Engineer: How does a binder grip helices whose surface offers small, greasy side chains such as alanine and valine, bordered by glutamate, lysine and several glutamines? That is the problem at this site on a transporter from Nitrosomonadales, and the binder is a nanobody.

The target sequence is: MGDIKKTASLPSLEGITLEVIVTRLSESMGWEAMAAVVPVRCFTHDPSIKSSLKFLRRTPWARKKVEQLYLQQAQGSVESDFSYRDRH

The starting nanobody is: DVQLQESGGGSVQAGGSLTLSCTASGLIDSIVLMGWYRQAPGKERELIATIFETGRTKYKDSVQGRFIITRDNTGDNTKSTVTLQMNRLKPEDTAVYYCNTFSTRTFTFTWGQGTRVTVSS

Folding the sequences together gives this model.
Amino acid sequence: MGDIKKTASLPSLEGITLEVIVTRLSESMGWEAMAAVVPVRCFTHDPSIKSSLKFLRRTPWARKKVEQLYLQQAQGSVESDFSYRDRH
Amino acid sequence: DVQLQESGGGSVQAGGSLTLSCTASGLIDSIVLMGWYRQAPGKERELIATIFETGRTKYKDSVQGRFIITRDNTGDNTKSTVTLQMNRLKPEDTAVYYCNTFSTRTFTFTWGQGTRVTVSS
């Protein structure tokens, strides 16, 4: 008997913390844009990495949206940017 | 889905002006923001201007006061057009400029193909 290990070739969240996700999104699109896309108060009132993590860790629907946003940005940005030359 | 058409790039001497245009078409009713990013050679892409569905605008500090993002009212509800007026251009503004939109209907970004702007001294 043995494990069948699937080869993951699609973008995933494996090894990526929520802190990294929120940090990268806030740097790439900004807090106000994040609030327009995922309308939660922690993105509109005195936003910070710390307050966002506190909220998202206890709010599964919001965390899921933020994770989806990150995965989508990684796919779209990669195809429209330099990272195309690193496809191997 | 949403399709983007960008225009208006080119070359200009320092101190000059250029206007970029970005027109979104298709399923545009759920667009909550449109924005401009730029990417200089060897640099990471950076957000420089955003206009929200509410009409509110936001700018990166390095372009504040020189760049103006506006939404054109065409009366044509099948399209949404924004412009980026770039004034007092500097050589460090040289980059490929990308328009993007976000739709809450599809929960996706759509990116333009990029418009090259070159500012010579």

Analyst: It has to cover the nonpolar patch while leaving the polar groups with partners or water. All structures and outcomes here are computed by a prediction model rather than measured. Numbering runs sequentially along each chain, without an antibody scheme.

Engineer: The first step is L33D. The binder's Leu33, in CDR1, rests against the target's Ala33. Does binding increase, decrease or stay unchanged?

Analyst: Predicted binding decreases sharply, and no reliable docked structure emerges. Aspartate probably puts a charge against a methyl group that cannot compensate for the water it sheds. The starting design remains the baseline.

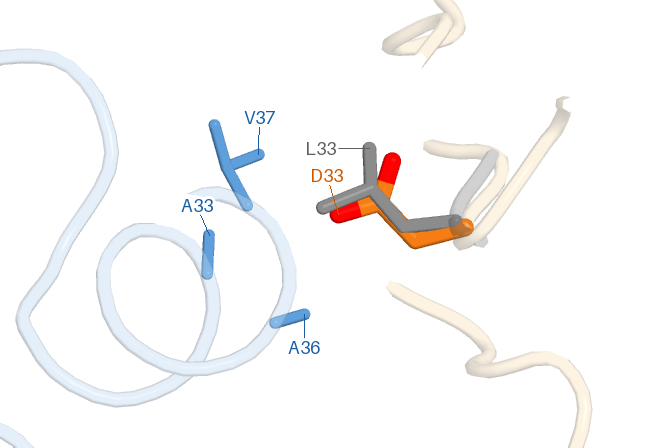
L33D overlaid on the earlier pose near the target's Ala33, Ala36 and Val37, with the old side chain gray, the new one orange and target residues blue. In every panel, a dashed line is a polar contact in that particular model; the text follows the consensus of the predictions, so the two can differ.

Engineer: Next is F107P, in CDR3. Phe107 touches the target's Val37, Val38, Lys65, Gln68 and Leu69, and its backbone hydrogen-bonds to Gln72. Is binding preserved, improved or reduced?

Analyst: Reduced in the prediction, with the binder's placement uncertain. Proline likely covers too little of that broad patch, and it also restricts the loop's backbone. Phe107 stays.

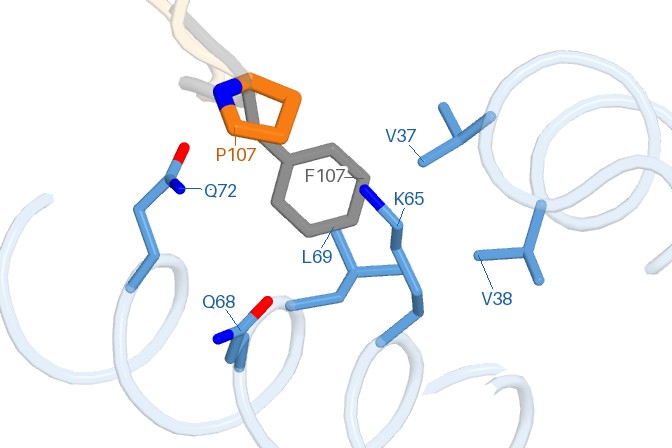
F107P overlaid on the earlier pose, with the target's Val37, Val38, Lys65, Gln68, Leu69 and Gln72.

Engineer: Nearby, Phe109 contacts the target's Met29, Leu69 and Gln73, with a backbone hydrogen bond to Gln72. Does F109V gain or lose affinity?

Analyst: It gains predicted affinity and becomes the baseline. Val109 gives up the ring's contacts but keeps the backbone bond and lies against Gln72, which the binder's Thr108 stops touching. In the framework, Tyr37 now hydrogen-bonds to the target's Gln73, and Arg45 to the backbone of Gln73 and Gly76. The smaller side chain seems to let that stretch of target approach the framework.

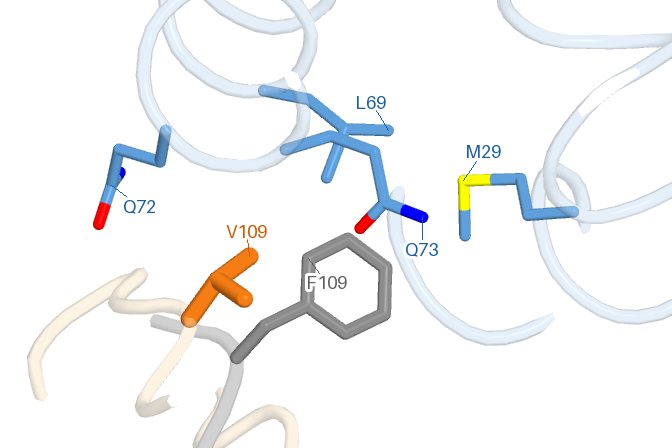
F109V beside the target's Met29, Leu69, Gln72 and Gln73.

Engineer: What about F107Q? It replaces the ring that spans the target's Val37, Val38, Lys65, Gln68 and Leu69. Is that an upgrade?

Analyst: No, it's a large predicted downgrade, so the baseline holds. Gln107 retains the backbone bond to Gln72, but the side-chain packing disappears. A flexible, polar amide is apparently a poor substitute for a broad nonpolar face.

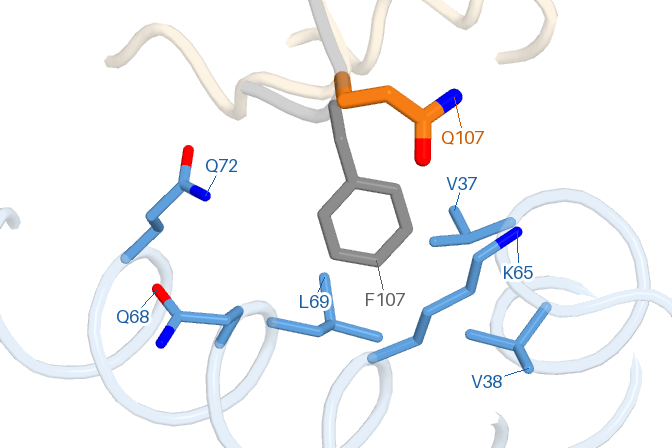
F107Q with the target's Val37, Val38, Lys65, Gln68, Leu69 and Gln72.

Engineer: In CDR2, Phe52 lies over the target's Glu32, Ala33 and Ala36. How would you classify the effect of F52Q?

Analyst: As a steep decrease in modelled binding, without a dependable pose. Alanines leave a shallow stretch of helix that a flat ring can cover, and glutamine probably cannot do that job. Phe52 is kept.

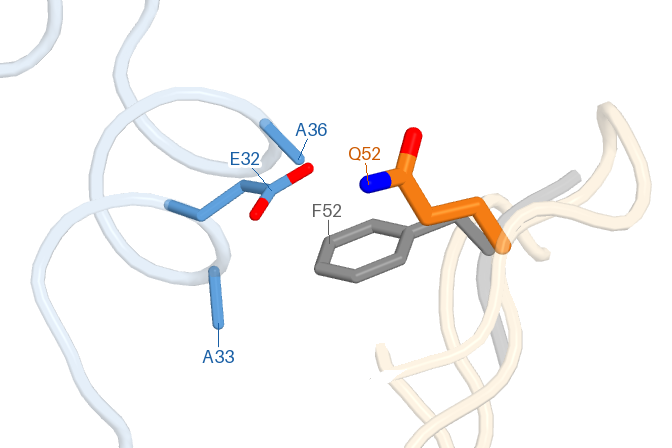
F52Q overlaid on the earlier pose beside the target's Glu32, Ala33 and Ala36.

Engineer: Back in CDR1, Val32 touches the target's Ala36. Does V32I preserve, improve or reduce binding?

Analyst: It improves predicted binding and joins F109V in the baseline. Ile32 still meets Ala36 and now reaches the target's Val37 too. The extra carbon plausibly extends the nonpolar contact while preserving valine's branched shape.

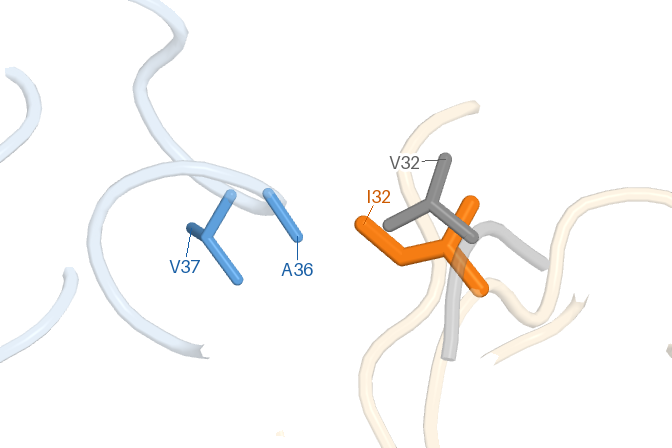
V32I next to the target's Ala36 and Val37.

Engineer: Now V109W. The binder's Val109 sits against the target's Gln72 and bonds to it through the backbone. Is affinity gained or lost?

Analyst: Much of the predicted affinity is lost, so Val109 stays. Tryptophan reaches the target's Met29, but the binder shifts and the Gln72 contacts vanish. Arg45 loses its bond to the Gln73 backbone and its contact with Ser77, and the binder's Asn100 loses a bond to Gln73. With valine ahead of both aromatic residues, bulk here appears to obstruct the neighboring hydrogen bonds.

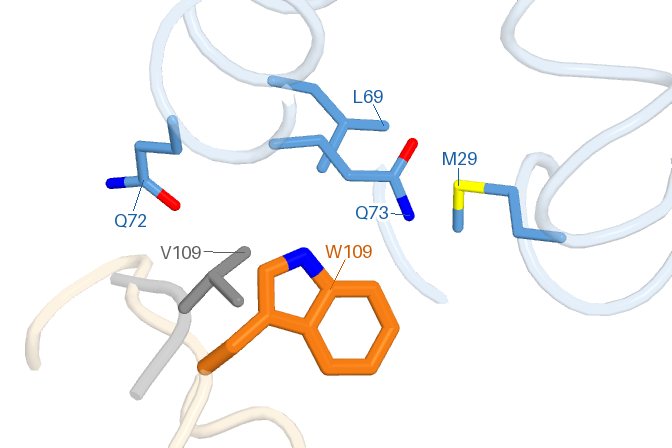
V109W among the target's Met29, Leu69, Gln72 and Gln73.

Engineer: F107L puts a different hydrophobic residue where the ring meets the target's Val37, Val38 and their neighbors. Is it an upgrade over the baseline?

Analyst: No, it's computed to be a major downgrade, with no settled binding mode, and it is dropped. Hydrophobicity alone seems insufficient. Leucine probably lacks the reach and flat surface needed to bridge the target's helices.

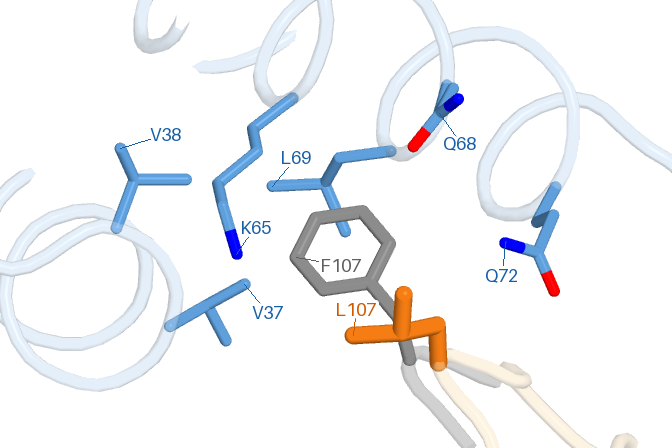
F107L overlaid on the earlier pose, facing the target's Val37, Val38, Lys65, Gln68, Leu69 and Gln72.

Engineer: Phe102, also in CDR3, leans on the target's Val37 and Leu69. With F102I, is binding increased, decreased or unchanged?

Analyst: Greatly decreased, by prediction, and the complex cannot be placed with confidence. Isoleucine is shorter and branches near the backbone, so it may not fill the space the ring occupies. The baseline is unchanged.

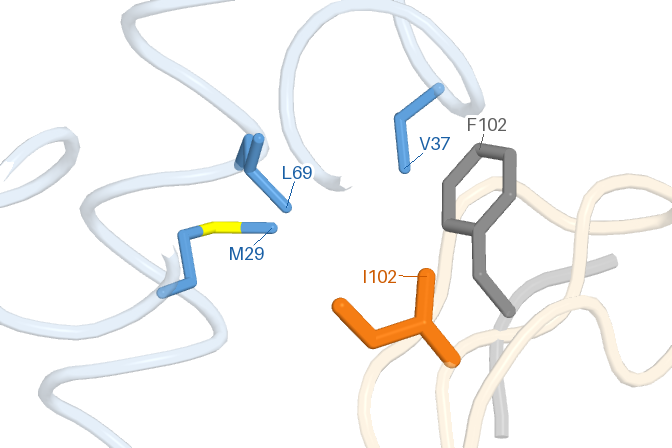
F102I near the target's Met29, Val37 and Leu69.

Engineer: F102G removes that side chain from Val37 and Leu69 altogether. Is binding preserved, improved or reduced?

Analyst: Heavily reduced in the model, again without a trustworthy pose. Glycine would leave a gap and could loosen CDR3, which also carries Phe107. The mutation is discarded.

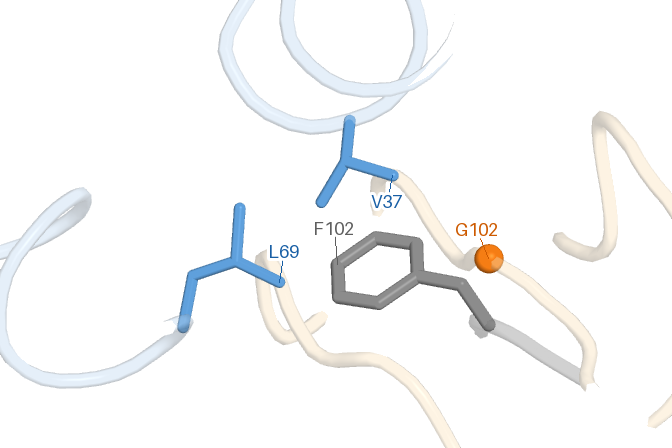
F102G with the target's Val37 and Leu69.

Engineer: Take F52L, at the ring covering the target's Glu32, Ala33 and Ala36. Does that variant gain or lose affinity?

Analyst: It loses a great deal of predicted affinity, and its docking is unresolved. Since nonpolar leucine fares poorly just as glutamine does, the ring's size and flatness likely matter. Phe52 remains.

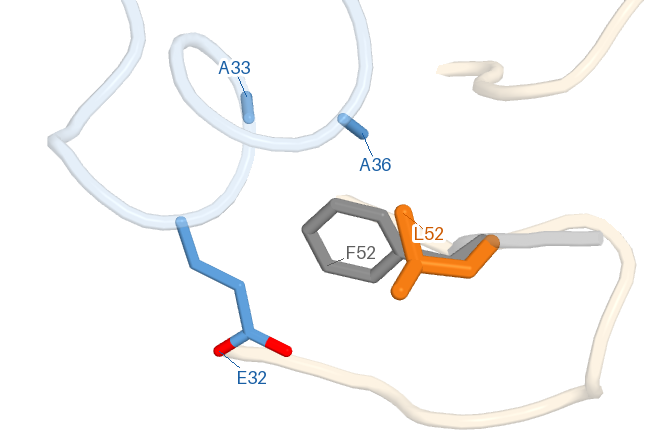
F52L overlaid on the earlier pose, against the target's Glu32, Ala33 and Ala36.

Engineer: F102Y adds a hydroxyl to the ring that touches the target's Val37 and Leu69. Is this step an upgrade?

Analyst: No, the prediction is a severe downgrade, and the baseline stands. Tyr102 still touches both residues, so the contacts do not explain it. One possibility is that the hydroxyl is crowded or buried without a partner.

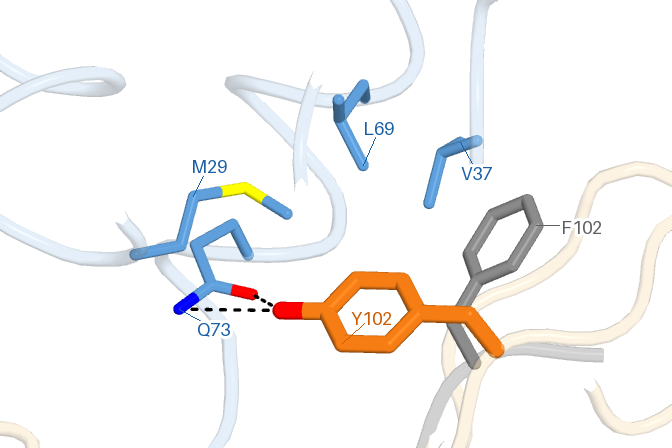
F102Y surrounded by the target's Met29, Val37, Leu69 and Gln73.

Engineer: Thr104 in CDR3 has no consistent contact with the target. How do you classify T104R?

Analyst: Predicted binding increases, and T104R enters the baseline with V32I and F109V. Arg104 hydrogen-bonds to the backbone of the target's Ala36, while Phe102 loses its contact with Leu69. Arginine's length probably lets it reach a carbonyl that threonine cannot, and that appears to outweigh the lost packing.

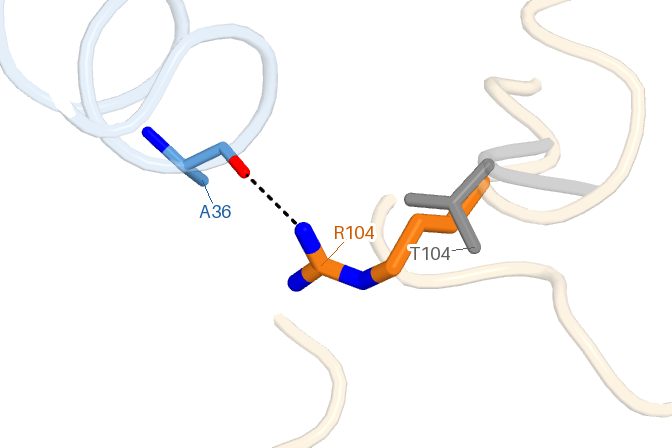
T104R beside the target's Ala36.

Engineer: Consider F52N, replacing the ring over the target's Glu32, Ala33 and Ala36 with a short amide. Is binding preserved, improved or reduced?

Analyst: It is expected to be strongly reduced, and no convincing complex forms in the model. Asparagine is small and polar, so it presumably leaves the alanines poorly covered, in keeping with the other replacements here. The baseline keeps Phe52.

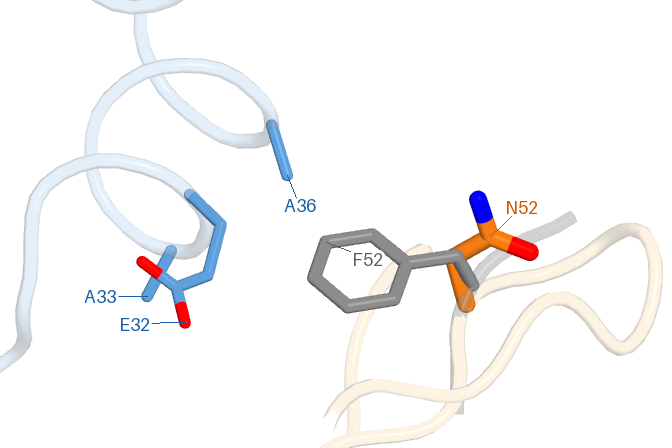
F52N near the target's Glu32, Ala33 and Ala36.

Engineer: In this baseline, Phe102 touches only the target's Val37. Does F102V gain or lose affinity?

Analyst: It loses computed affinity by a wide margin and is set aside. Val102 still touches Val37, and the binder's Leu47 even picks up the target's Ser28, so the contacts alone don't account for the drop. The ring may fill space or support the loop in a way valine cannot.

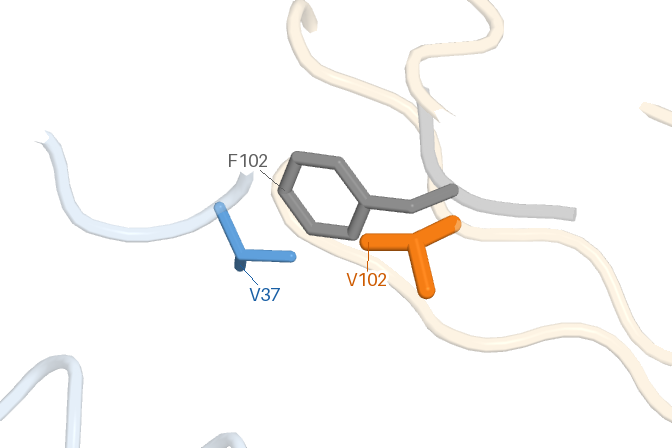
F102V next to the target's Val37.

Engineer: And F102L, at the same contact with the target's Val37? Is that an upgrade?

Analyst: No, it's a big predicted downgrade with an uncertain pose, so Phe102 stays. Given that smaller residues and tyrosine all fare badly, I infer a space closely matched to an unsubstituted phenyl ring.

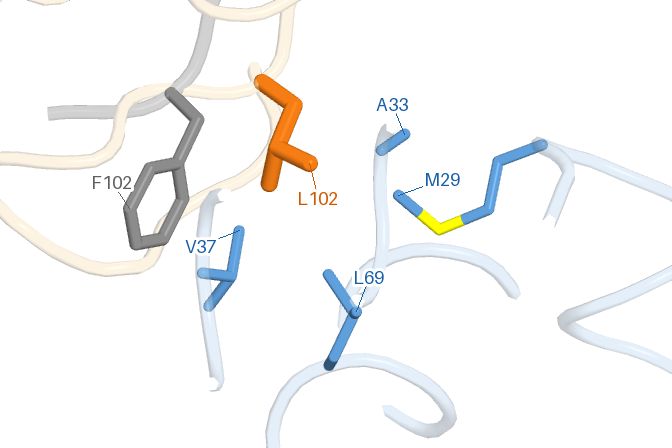
F102L with the target's Met29, Ala33, Val37 and Leu69.

Engineer: F107L comes up again, now with Arg104 present. Phe107 still contacts the target's Val37, Val38, Lys65, Gln68 and Leu69, and bonds to Gln72. Does binding increase, decrease or stay unchanged?

Analyst: Modelled binding again decreases markedly, with no reliable placement, and the baseline holds. The added bond from Arg104 apparently cannot make up for losing the ring.

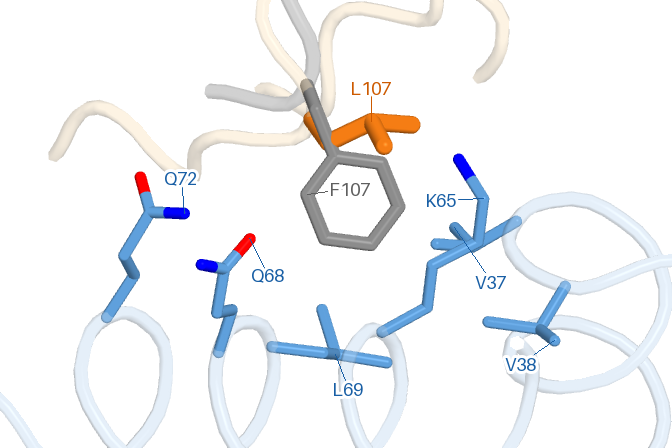
F107L in the Arg104 design, overlaid on the earlier pose with the target's Val37, Val38, Lys65, Gln68, Leu69 and Gln72.

Engineer: Which design comes out best overall?

Analyst: The one carrying V32I+T104R+F109V. It is predicted to bind far better than the start, and its modelled interface is confident.

Its sequence is: DVQLQESGGGSVQAGGSLTLSCTASGLIDSIILMGWYRQAPGKERELIATIFETGRTKYKDSVQGRFIITRDNTGDNTKSTVTLQMNRLKPEDTAVYYCNTFSRRTFTVTWGQGTRVTVSS

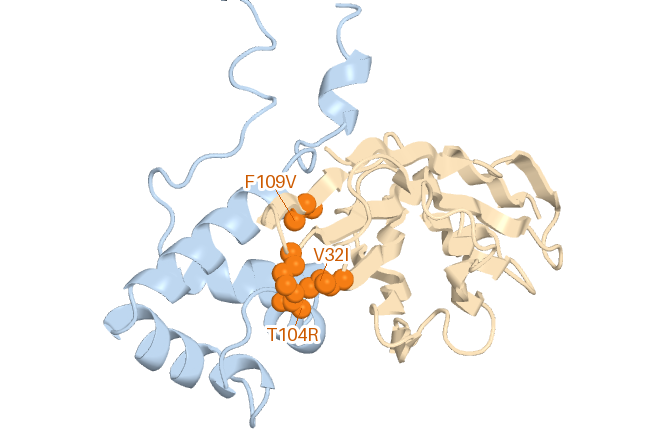
The whole final complex, with the target pale blue, the binder pale orange and the side chains of V32I+T104R+F109V as orange spheres.

Engineer: So what does this target want from a binder?

Analyst: The predictions favor phenylalanine at binder positions 52, 102 and 107. Phe52 covers the target's Glu32, Ala33 and Ala36, Phe102 meets Val37, and Phe107 spans from Val37 and Val38 to Lys65, Gln68 and Leu69. Beside them, the binder's Ile32 and Leu33 supply aliphatic contact with the same alanine-rich helix.

Around that core, they favor long polar side chains and room to use them. Arg104 reaches the target's Ala36 backbone, and a compact Val109 seems to let the binder's Tyr37, Arg45, Asn100 and Trp111 hydrogen-bond along the target's Gln72 to Gln75 stretch. The binder's Arg56 and Lys58 form salt bridges with Glu32, though no step tests them.

They argue against a negative charge at binder position 33, bulk at 109, a hydroxyl on the ring at 102, and trading any of those core phenylalanines for a smaller side chain, even a hydrophobic one.